# A nanobody on the helical face of a DUF465 protein

The surface our nanobody covered was mostly helical, with a short loop at one edge. It belonged to a DUF465 domain-containing protein, and it mixed glutamates and arginines with small patches of alanine and leucine.

The target sequence: MSHTPHELAADFPEYAEKIQALKLSDAHFAKLSEAYHEVNRQVHRAETDVEPTGDAEIEALRRERVRLKDELFAILSK

The starting nanobody: DVQLQESGGGLVQAGGSLRLSCAASGSDISKYTHGWWRQAPGKEREFVARINMAGFTNLADSVKGRFTISIDSAENTLALQMNRLKPEDTAVYYCFADIGRKYWGQGTQVTVSS

Structure prediction before any mutation:
Amino acid sequence: MSHTPHELAADFPEYAEKIQALKLSDAHFAKLSEAYHEVNRQVHRAETDVEPTGDAEIEALRRERVRLKDELFAILSK
Amino acid sequence: DVQLQESGGGLVQAGGSLRLSCAASGSDISKYTHGWWRQAPGKEREFVARINMAGFTNLADSVKGRFTISIDSAENTLALQMNRLKPEDTAVYYCFADIGRKYWGQGTQVTVSS
């Protein structure tokens, strides 16, 4: 909860090798991975009060994180 | 150094439309999250819309279905299309960029008359 933003491999440890391969070979996957890292850092800043953030914006960040995670999982699970 | 300049504000009647633009310099608008906040007199700043580097958009519930956020990578600009405007949309609108921290511009006034 008070952790630094998660790495994608930490969320999907069973796909660690596939994640590394796709980040090098698939520009779309790489972009989604960067966006996931970005939103995780934004959520972390909002939740730790490093950057004061209103409730509606925090909810938007969390929804975005779920959408990105779902999109990434759909690619990894194929 | 990141600089953001809003434009397109003005006075409009309820039910009308406005298109706000935000010109960015010092950052690539397609590589970072950008969005819009607004602040009405006597109120706290309110989130309006965001678009991330993967093109995912998210809008506040109060503007969903009425506002659309977009980017133009060639012009390095962010836009907010505001339709079916209501008097409660009256505020100063700020664009922002999030590059490890938030940067925002000077704002543009939108006034919606009843």
């Amino acid at each position: 909860m008070s952790h630094t933003p998660h790495e994608l491999a930490a969320d999907f440890p069973e796909y660690a090798e596939k994640i590394q391969a796709l980040k090098l070979s698939d520009a779309h996957f790489a972009k989604l991975s960067e966006a996931y890292h970005e939103v995780n850092r934004q959520v972390h800043r909002a939740e730790t009060d490093v950057e004061p953030t209103g409730d509606a914006e925090i909810e938007a960040l969390r929804r975005e994180r779920v959408r990105l995670k779902d999109e990434l999982f759909a690619i990894l699970s194929k | 150094d990141v600089q953001l300049q809003e434009s397109g504000g003005g006075l409009v009647q309820a039910g009308g439309s406005l298109r706000l633009s935000c010109a960015a310099s010092g950052s690539d608008i397609s590589k970072y999250t950008h969005g819009w906040w607004r602040q009405a007199p006597g109120k706290e700043r309110e989130f309006v819309a965001r678009i991330n580097m993967a093109g995912f958009t998210n809008l506040a519930d109060s503007v969903k279905g009425r506002f659309t956020i977009s980017i133009d990578s060639a012009e390095n600009t962010l836009a907010l299309q505001m339709n079916r405007l209501k008097p409660e949309d009256t505020a100063v609108y700020y664009c922002f960029a999030d590059i490890g921290r938030k940067y925002w511009g000077q704002g543009t006034q939108v006034t919606v008359s009843s």

Residues are numbered sequentially along each chain, not by an antibody scheme. All structures and effects on binding were computed, and none was tested experimentally.

## Met53→Leu, Phe56→Ile, Ile99→Val

In the binder's CDR2, Met53 rested on target Glu34 and Ala35, and Phe56 on target Leu32, Arg67, Leu68 and Glu71. Ile99, in CDR3, had no steady partner. The model said these changes left the interface about as strong as before, so the starting sequence remained the working design. Leu53 added target Lys31 and Glu38, while Ile56 kept only Arg67 and Leu68. Gains and losses may have cancelled.

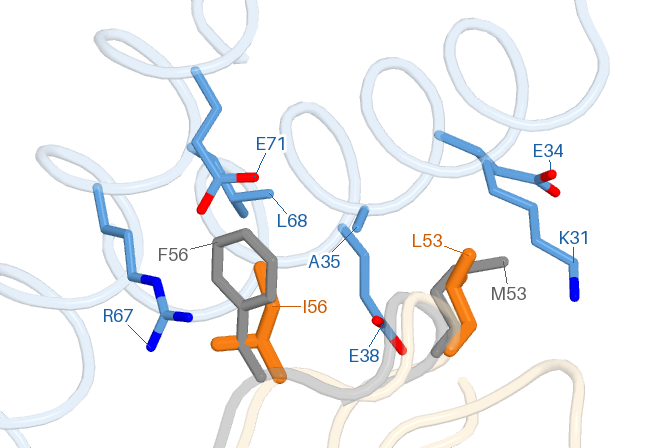
Met53→Leu and Phe56→Ile near target Glu34, Ala35, Arg67 and Leu68, with old side chains gray, new ones orange and target residues blue. Only one of the repeated predictions is pictured each time, with dashes for its possible hydrogen bonds; the text counts only contacts that most of the models share.

## Thr33→Arg, Phe56→Gln, Leu59→Trp

Thr33, in CDR1, hydrogen-bonded to target Glu38 and Gln42. Phe56 covered the patch around target Leu68, and Leu59 grazed target Arg63. Following these changes, the nanobody was predicted to bind far more weakly. No reliable pose emerged, though crowding at the small threonine's site was one plausible cause.

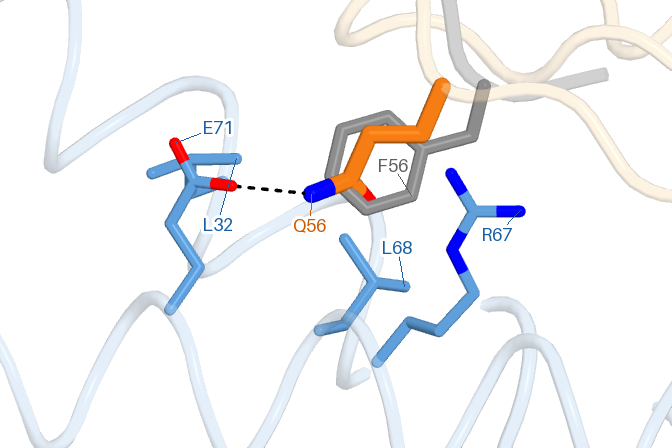
Phe56→Gln with target Leu32, Arg67, Leu68 and Glu71.

## Thr33→Val, Arg50→Asp, Asp98→Met

All three original residues hydrogen-bonded to target Gln42. Arg50, in CDR2, also formed a salt bridge with target Glu64, and Asp98, in CDR3, with target Arg45. Predicted binding suffered badly, and the variant could not be placed with confidence. Stripping out two polar groups and putting an acid near a glutamate probably dismantled that network.

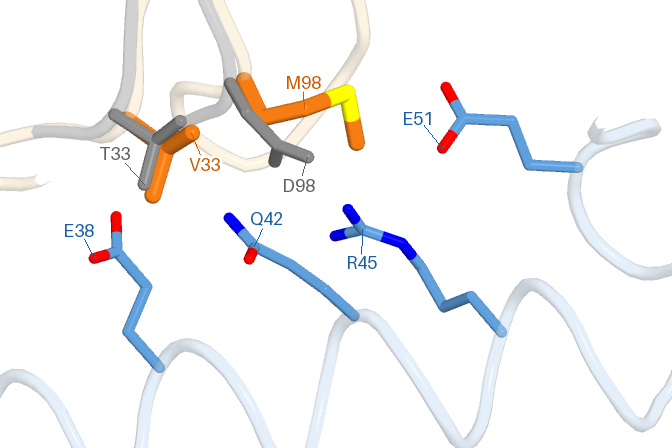
Asp98→Met and Thr33→Val laid onto the earlier pose, with target Glu38, Gln42 and Arg45.

## Tyr32→Arg

Tyr32, in CDR1, only brushed target Glu38. Against the working design, this change was predicted to make a better binder, and it was carried forward. Arg32 formed a salt bridge with that glutamate, although the backbone of binder Thr57 lost its hydrogen bond to target Arg67. Turning a marginal contact into a charge pair apparently outweighed the loss.

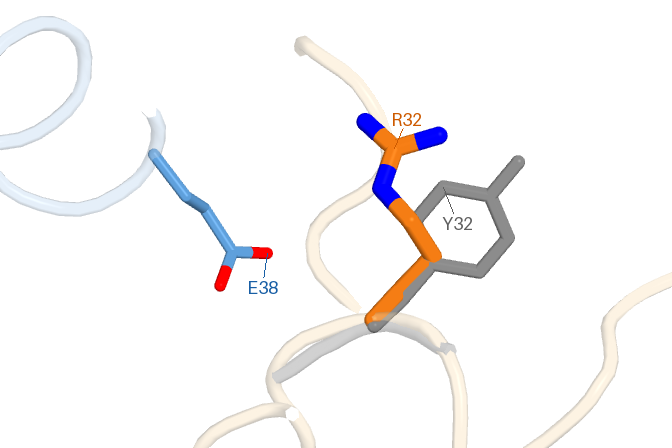
Tyr32→Arg with target Glu38.

## Ile29→Val, Phe56→Ile, Asn58→Met

Ile29, in CDR1, made no lasting contact. In CDR2, Phe56 lay across the target's Leu68 patch and Asn58 against target Ala60. The model said the interface strengthened, and this became the working design.

Val29 also lacked a partner, and Ile56 touched just target Arg67 and Leu68, but Met58 lay along target Arg63, Glu64 and Arg67. Long charged side chains have hydrocarbon stems, which a flexible methionine may have covered well. Still, no single change could claim the gain.

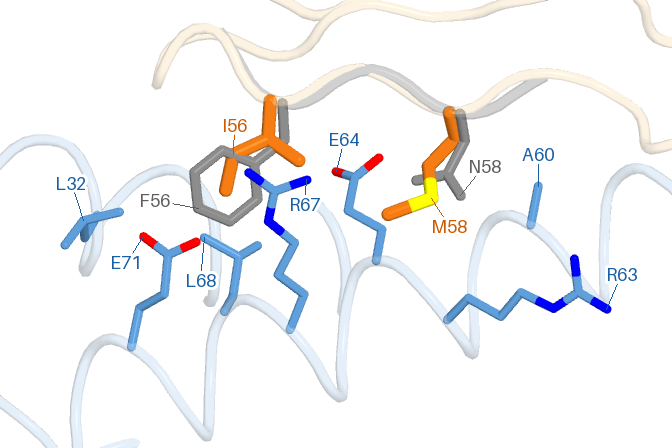
Phe56→Ile and Asn58→Met with target Ala60, Arg63, Glu64, Arg67 and Leu68.

## Val29→Ile, Met53→Leu, Met58→Asn

Val29 had no steady contact, Met53 sat on target Glu34 and Ala35, and Met58 covered those stems. After these changes, modelled binding was weaker. Leu53 added target Lys31, and Asn58 touched target Ala60 and hydrogen-bonded to Glu64. A salt bridge from binder Asp61 to target Arg63 disappeared. The new contacts may not have repaid the loss of that bridge and the methionine's packing.

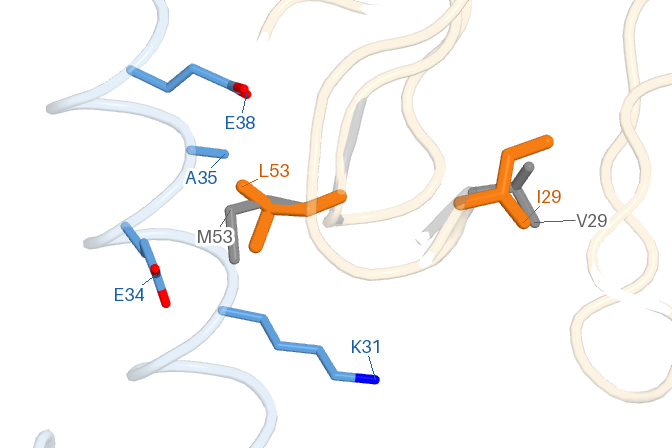
Met53→Leu and Val29→Ile with target Lys31, Glu34, Ala35 and Glu38.

## Arg32→His, Ile56→Gln, Gly100→Asp

Arg32 paired with target Glu38, Ile56 leaned on target Arg67 and Leu68, and the backbone of Gly100, in CDR3, bonded to target Arg45. Here computed binding suffered heavily. His32 and Asp100 scarcely reached those partners, while Gln56 traded target Leu68 for a hydrogen bond to Glu71. Histidine is mostly neutral, and glycine allows backbone shapes that other residues resist, so either replacement could have contributed.

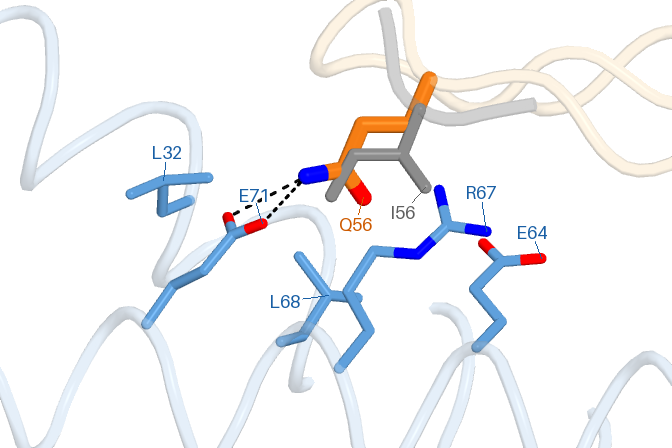
Ile56→Gln with target Arg67, Leu68 and Glu71.

## Arg50→His, Gly100→Val, Arg101→Lys

Arg50 engaged target Gln42, Leu61 and Glu64. Gly100 held target Arg45, and neighbouring Arg101 skimmed target Arg45 and Glu51. Beside the working design, this variant was predicted to be a far poorer binder, with no dependable pose. Histidine probably lacked arginine's reach and charge, though the CDR3 changes may have shared the blame.

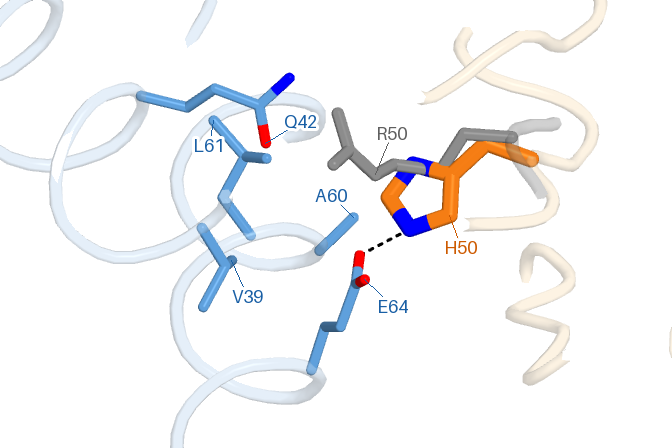
Arg50→His with target Gln42, Leu61 and Glu64.

## Met58→Asn, Asp98→Tyr, Arg101→Tyr

Met58 lay along the target helix around Glu64, Asp98 linked target Gln42 and Arg45, and Arg101 sat at the rim. The model said the interface weakened greatly. Asn58 touched only target Ala60, Tyr101 grazed target Arg45, and Tyr98 pressed against target Glu38 and Gln42 without the aspartate's polar bonds.

Binder Thr57 regained its backbone bond, but binder Thr33 lost two hydrogen bonds and Asp61 its salt bridge. The bulky ring at 98 may have disturbed the neighbouring polar network.

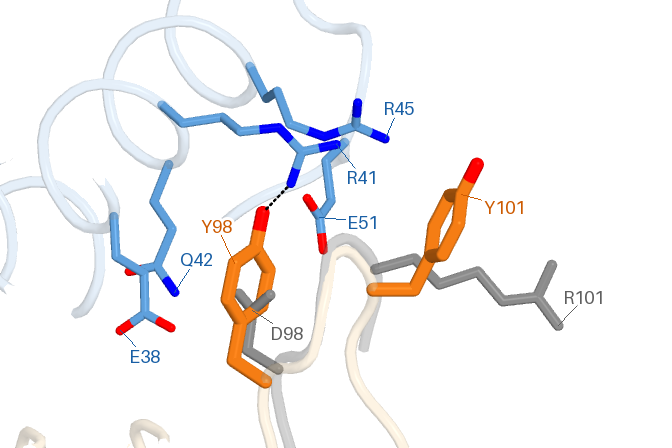
Asp98→Tyr and Arg101→Tyr with target Glu38, Gln42, Arg45 and Glu51.

## Arg32→Lys, Asn52→Arg, Asp98→Glu

Arg32 and Asp98 bridged to target Glu38 and Arg45 respectively, and Asn52, in CDR2, hydrogen-bonded to target Glu64. Following these changes, binding was expected to be much weaker, and the pose was uncertain. Two changes conserved charge, so side-chain geometry may have mattered, or arginine may simply have been too large at 52.

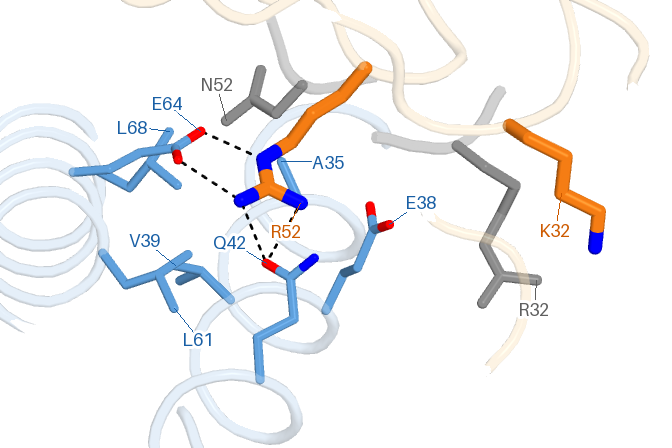
Asn52→Arg and Arg32→Lys with target Glu38, Gln42 and Glu64.

## Thr33→Tyr

Thr33 held target Glu38 through both backbone and side chain, and also bonded to target Gln42. With this change alone, predicted binding fell sharply, and no convincing complex formed. Tyrosine kept a hydroxyl but carried it on a long, rigid ring, probably too large for the site.

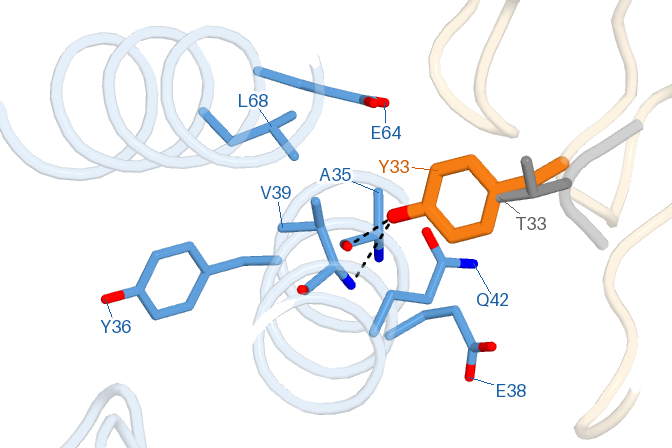
Thr33→Tyr with target Ala35, Glu38, Val39 and Gln42.

## Asn52→Tyr, Ala54→Pro, Arg101→Ser

Asn52 bonded to target Glu64, Ala54 lightly touched target Lys31, Leu32 and Ala35, and Arg101 skimmed target Arg45 and Glu51. Against the working design, the prediction was a much poorer binder, without a trustworthy pose. Bulk at 52 was again a suspect, as was proline's constraint on the CDR2 backbone.

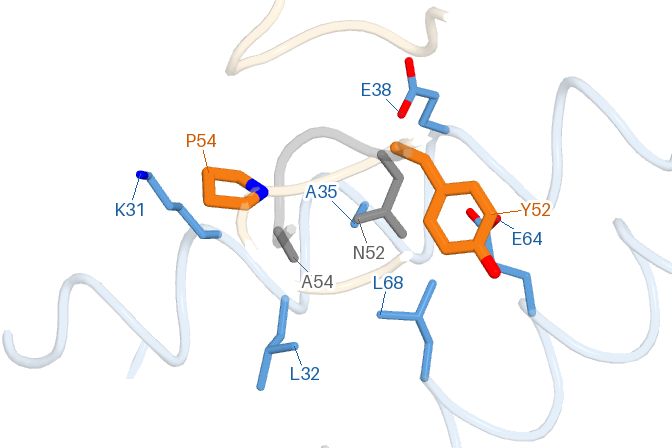
Asn52→Tyr and Ala54→Pro laid onto the earlier pose, with target Lys31, Leu32, Ala35 and Glu64.

## Thr33→Arg, Arg50→Lys, Ile56→Val

Thr33 and Arg50 shared target Gln42, while Ile56 met target Arg67 and Leu68. The model said these changes severely weakened the interface, and it settled on no clear arrangement. A large residue at 33 could have been enough, though lysine also offered fewer hydrogen-bond donors than arginine.

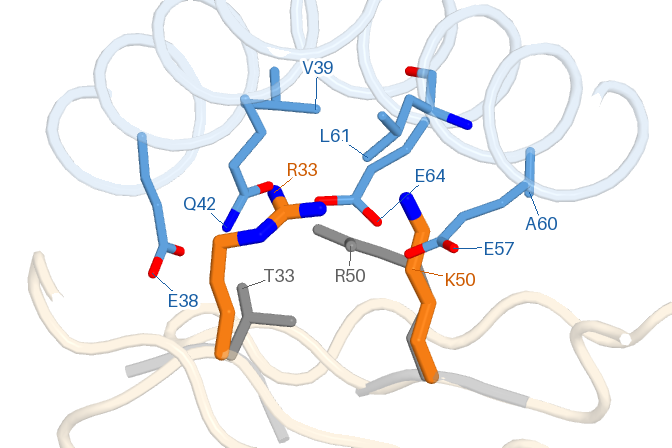
Arg50→Lys and Thr33→Arg laid onto the earlier pose, with target Glu38, Gln42 and Glu64.

## Arg101→Asp

Arg101 made only glancing contact with target Arg45 and Glu51. After this charge reversal, the nanobody was predicted to bind far more weakly. Asp101 gained a salt bridge to target Arg45, but binder Asp98 lost its hydrogen bond to target Gln42. Perhaps the two aspartates competed for one arginine, or target Glu51 repelled the added acid.

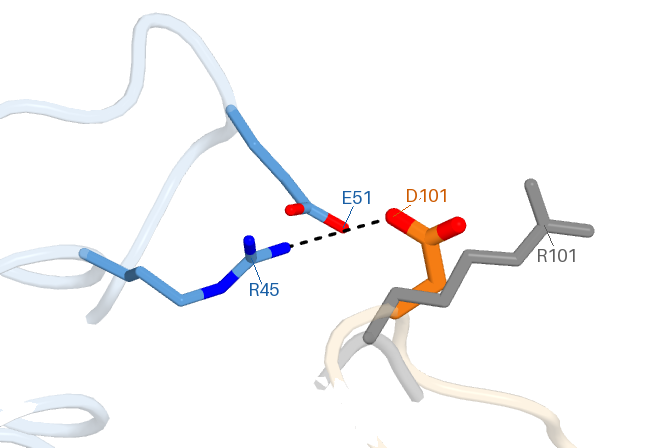
Arg101→Asp with target Arg45 and Glu51.

## Ile99→Val

Ile99 sat between two contact residues of CDR3 without steadily touching the target. On trimming it by one carbon, modelled binding suffered. Val99 had no steady partner either, so the contacts did not explain the result.

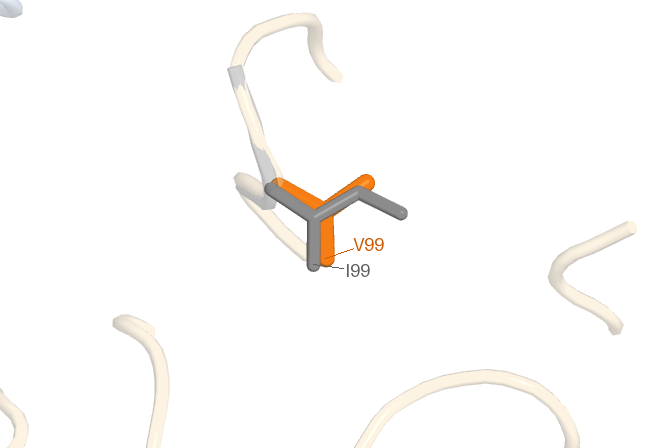
Ile99→Val, with no target residue close enough to draw.

## Arg50→Met, Met58→Val, Asp98→Met

Arg50 and Asp98 each supplied a salt bridge and a bond to target Gln42, and Met58 covered target Arg63, Glu64 and Arg67. Compared with the working design, this was computed to be a far poorer binder, with no reliable placement. Methionine could not reproduce those charge pairs, which likely contributed, and valine offered less reach.

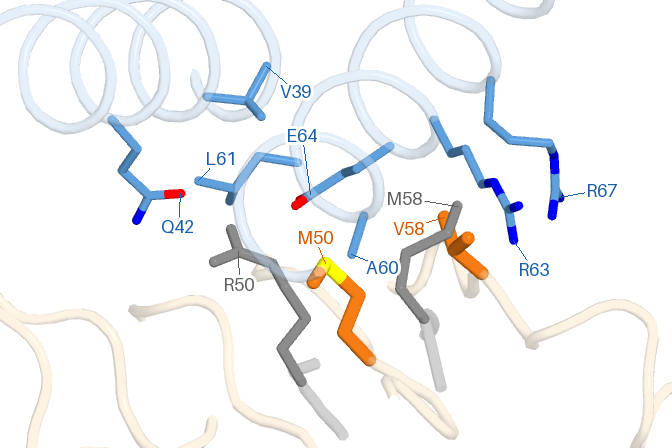
Met58→Val and Arg50→Met with target Gln42, Leu61, Arg63, Glu64 and Arg67.

## The resulting design and what this target wanted

The best design carried Ile29→Val, Tyr32→Arg, Phe56→Ile and Asn58→Met. It was predicted to bind far better than the start, with a confidently modelled interface.

Its sequence: DVQLQESGGGLVQAGGSLRLSCAASGSDVSKRTHGWWRQAPGKEREFVARINMAGITMLADSVKGRFTISIDSAENTLALQMNRLKPEDTAVYYCFADIGRKYWGQGTQVTVSS

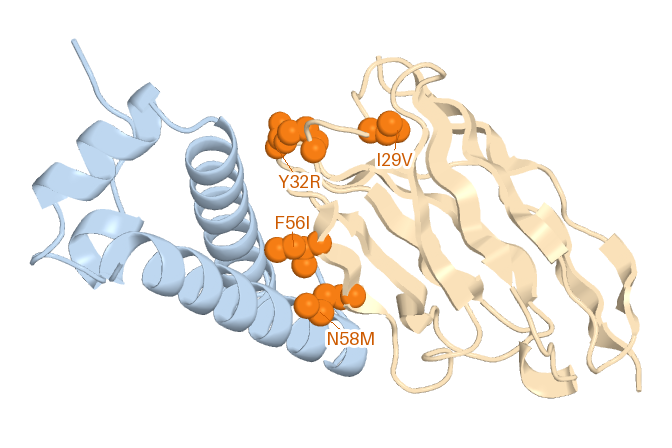
The final complex, with the target pale blue, the binder pale orange and the changed side chains as orange spheres.

The predictions favored a closely fitted polar centre. Binder Thr33, Arg50 and Asp98 converged on target Gln42 while also holding target Glu38, Glu64 and Arg45 respectively, and a compact Asn52 gave Glu64 a second partner. Around that centre, they favored arginine at binder position 32, facing target Glu38, and a nonpolar pair, Ile56 and Met58, along the target helix from Arg63 to Leu68. Only the arginine's benefit was isolated. At the edges, binder Gly100 and Lys102 made backbone hydrogen bonds, framework Phe47 covered target Glu57 and Ala60, and framework Asp61 paired with target Arg63.

The predictions argued most directly against bulk at binder position 33, an acid at 101 and shortening Ile99. Every variant replacing Arg50, Asn52, Asp98 or Gly100 also fared far worse, though always alongside other changes. Overall, they favored adding contacts at the rim while leaving the central hydrogen bonds undisturbed.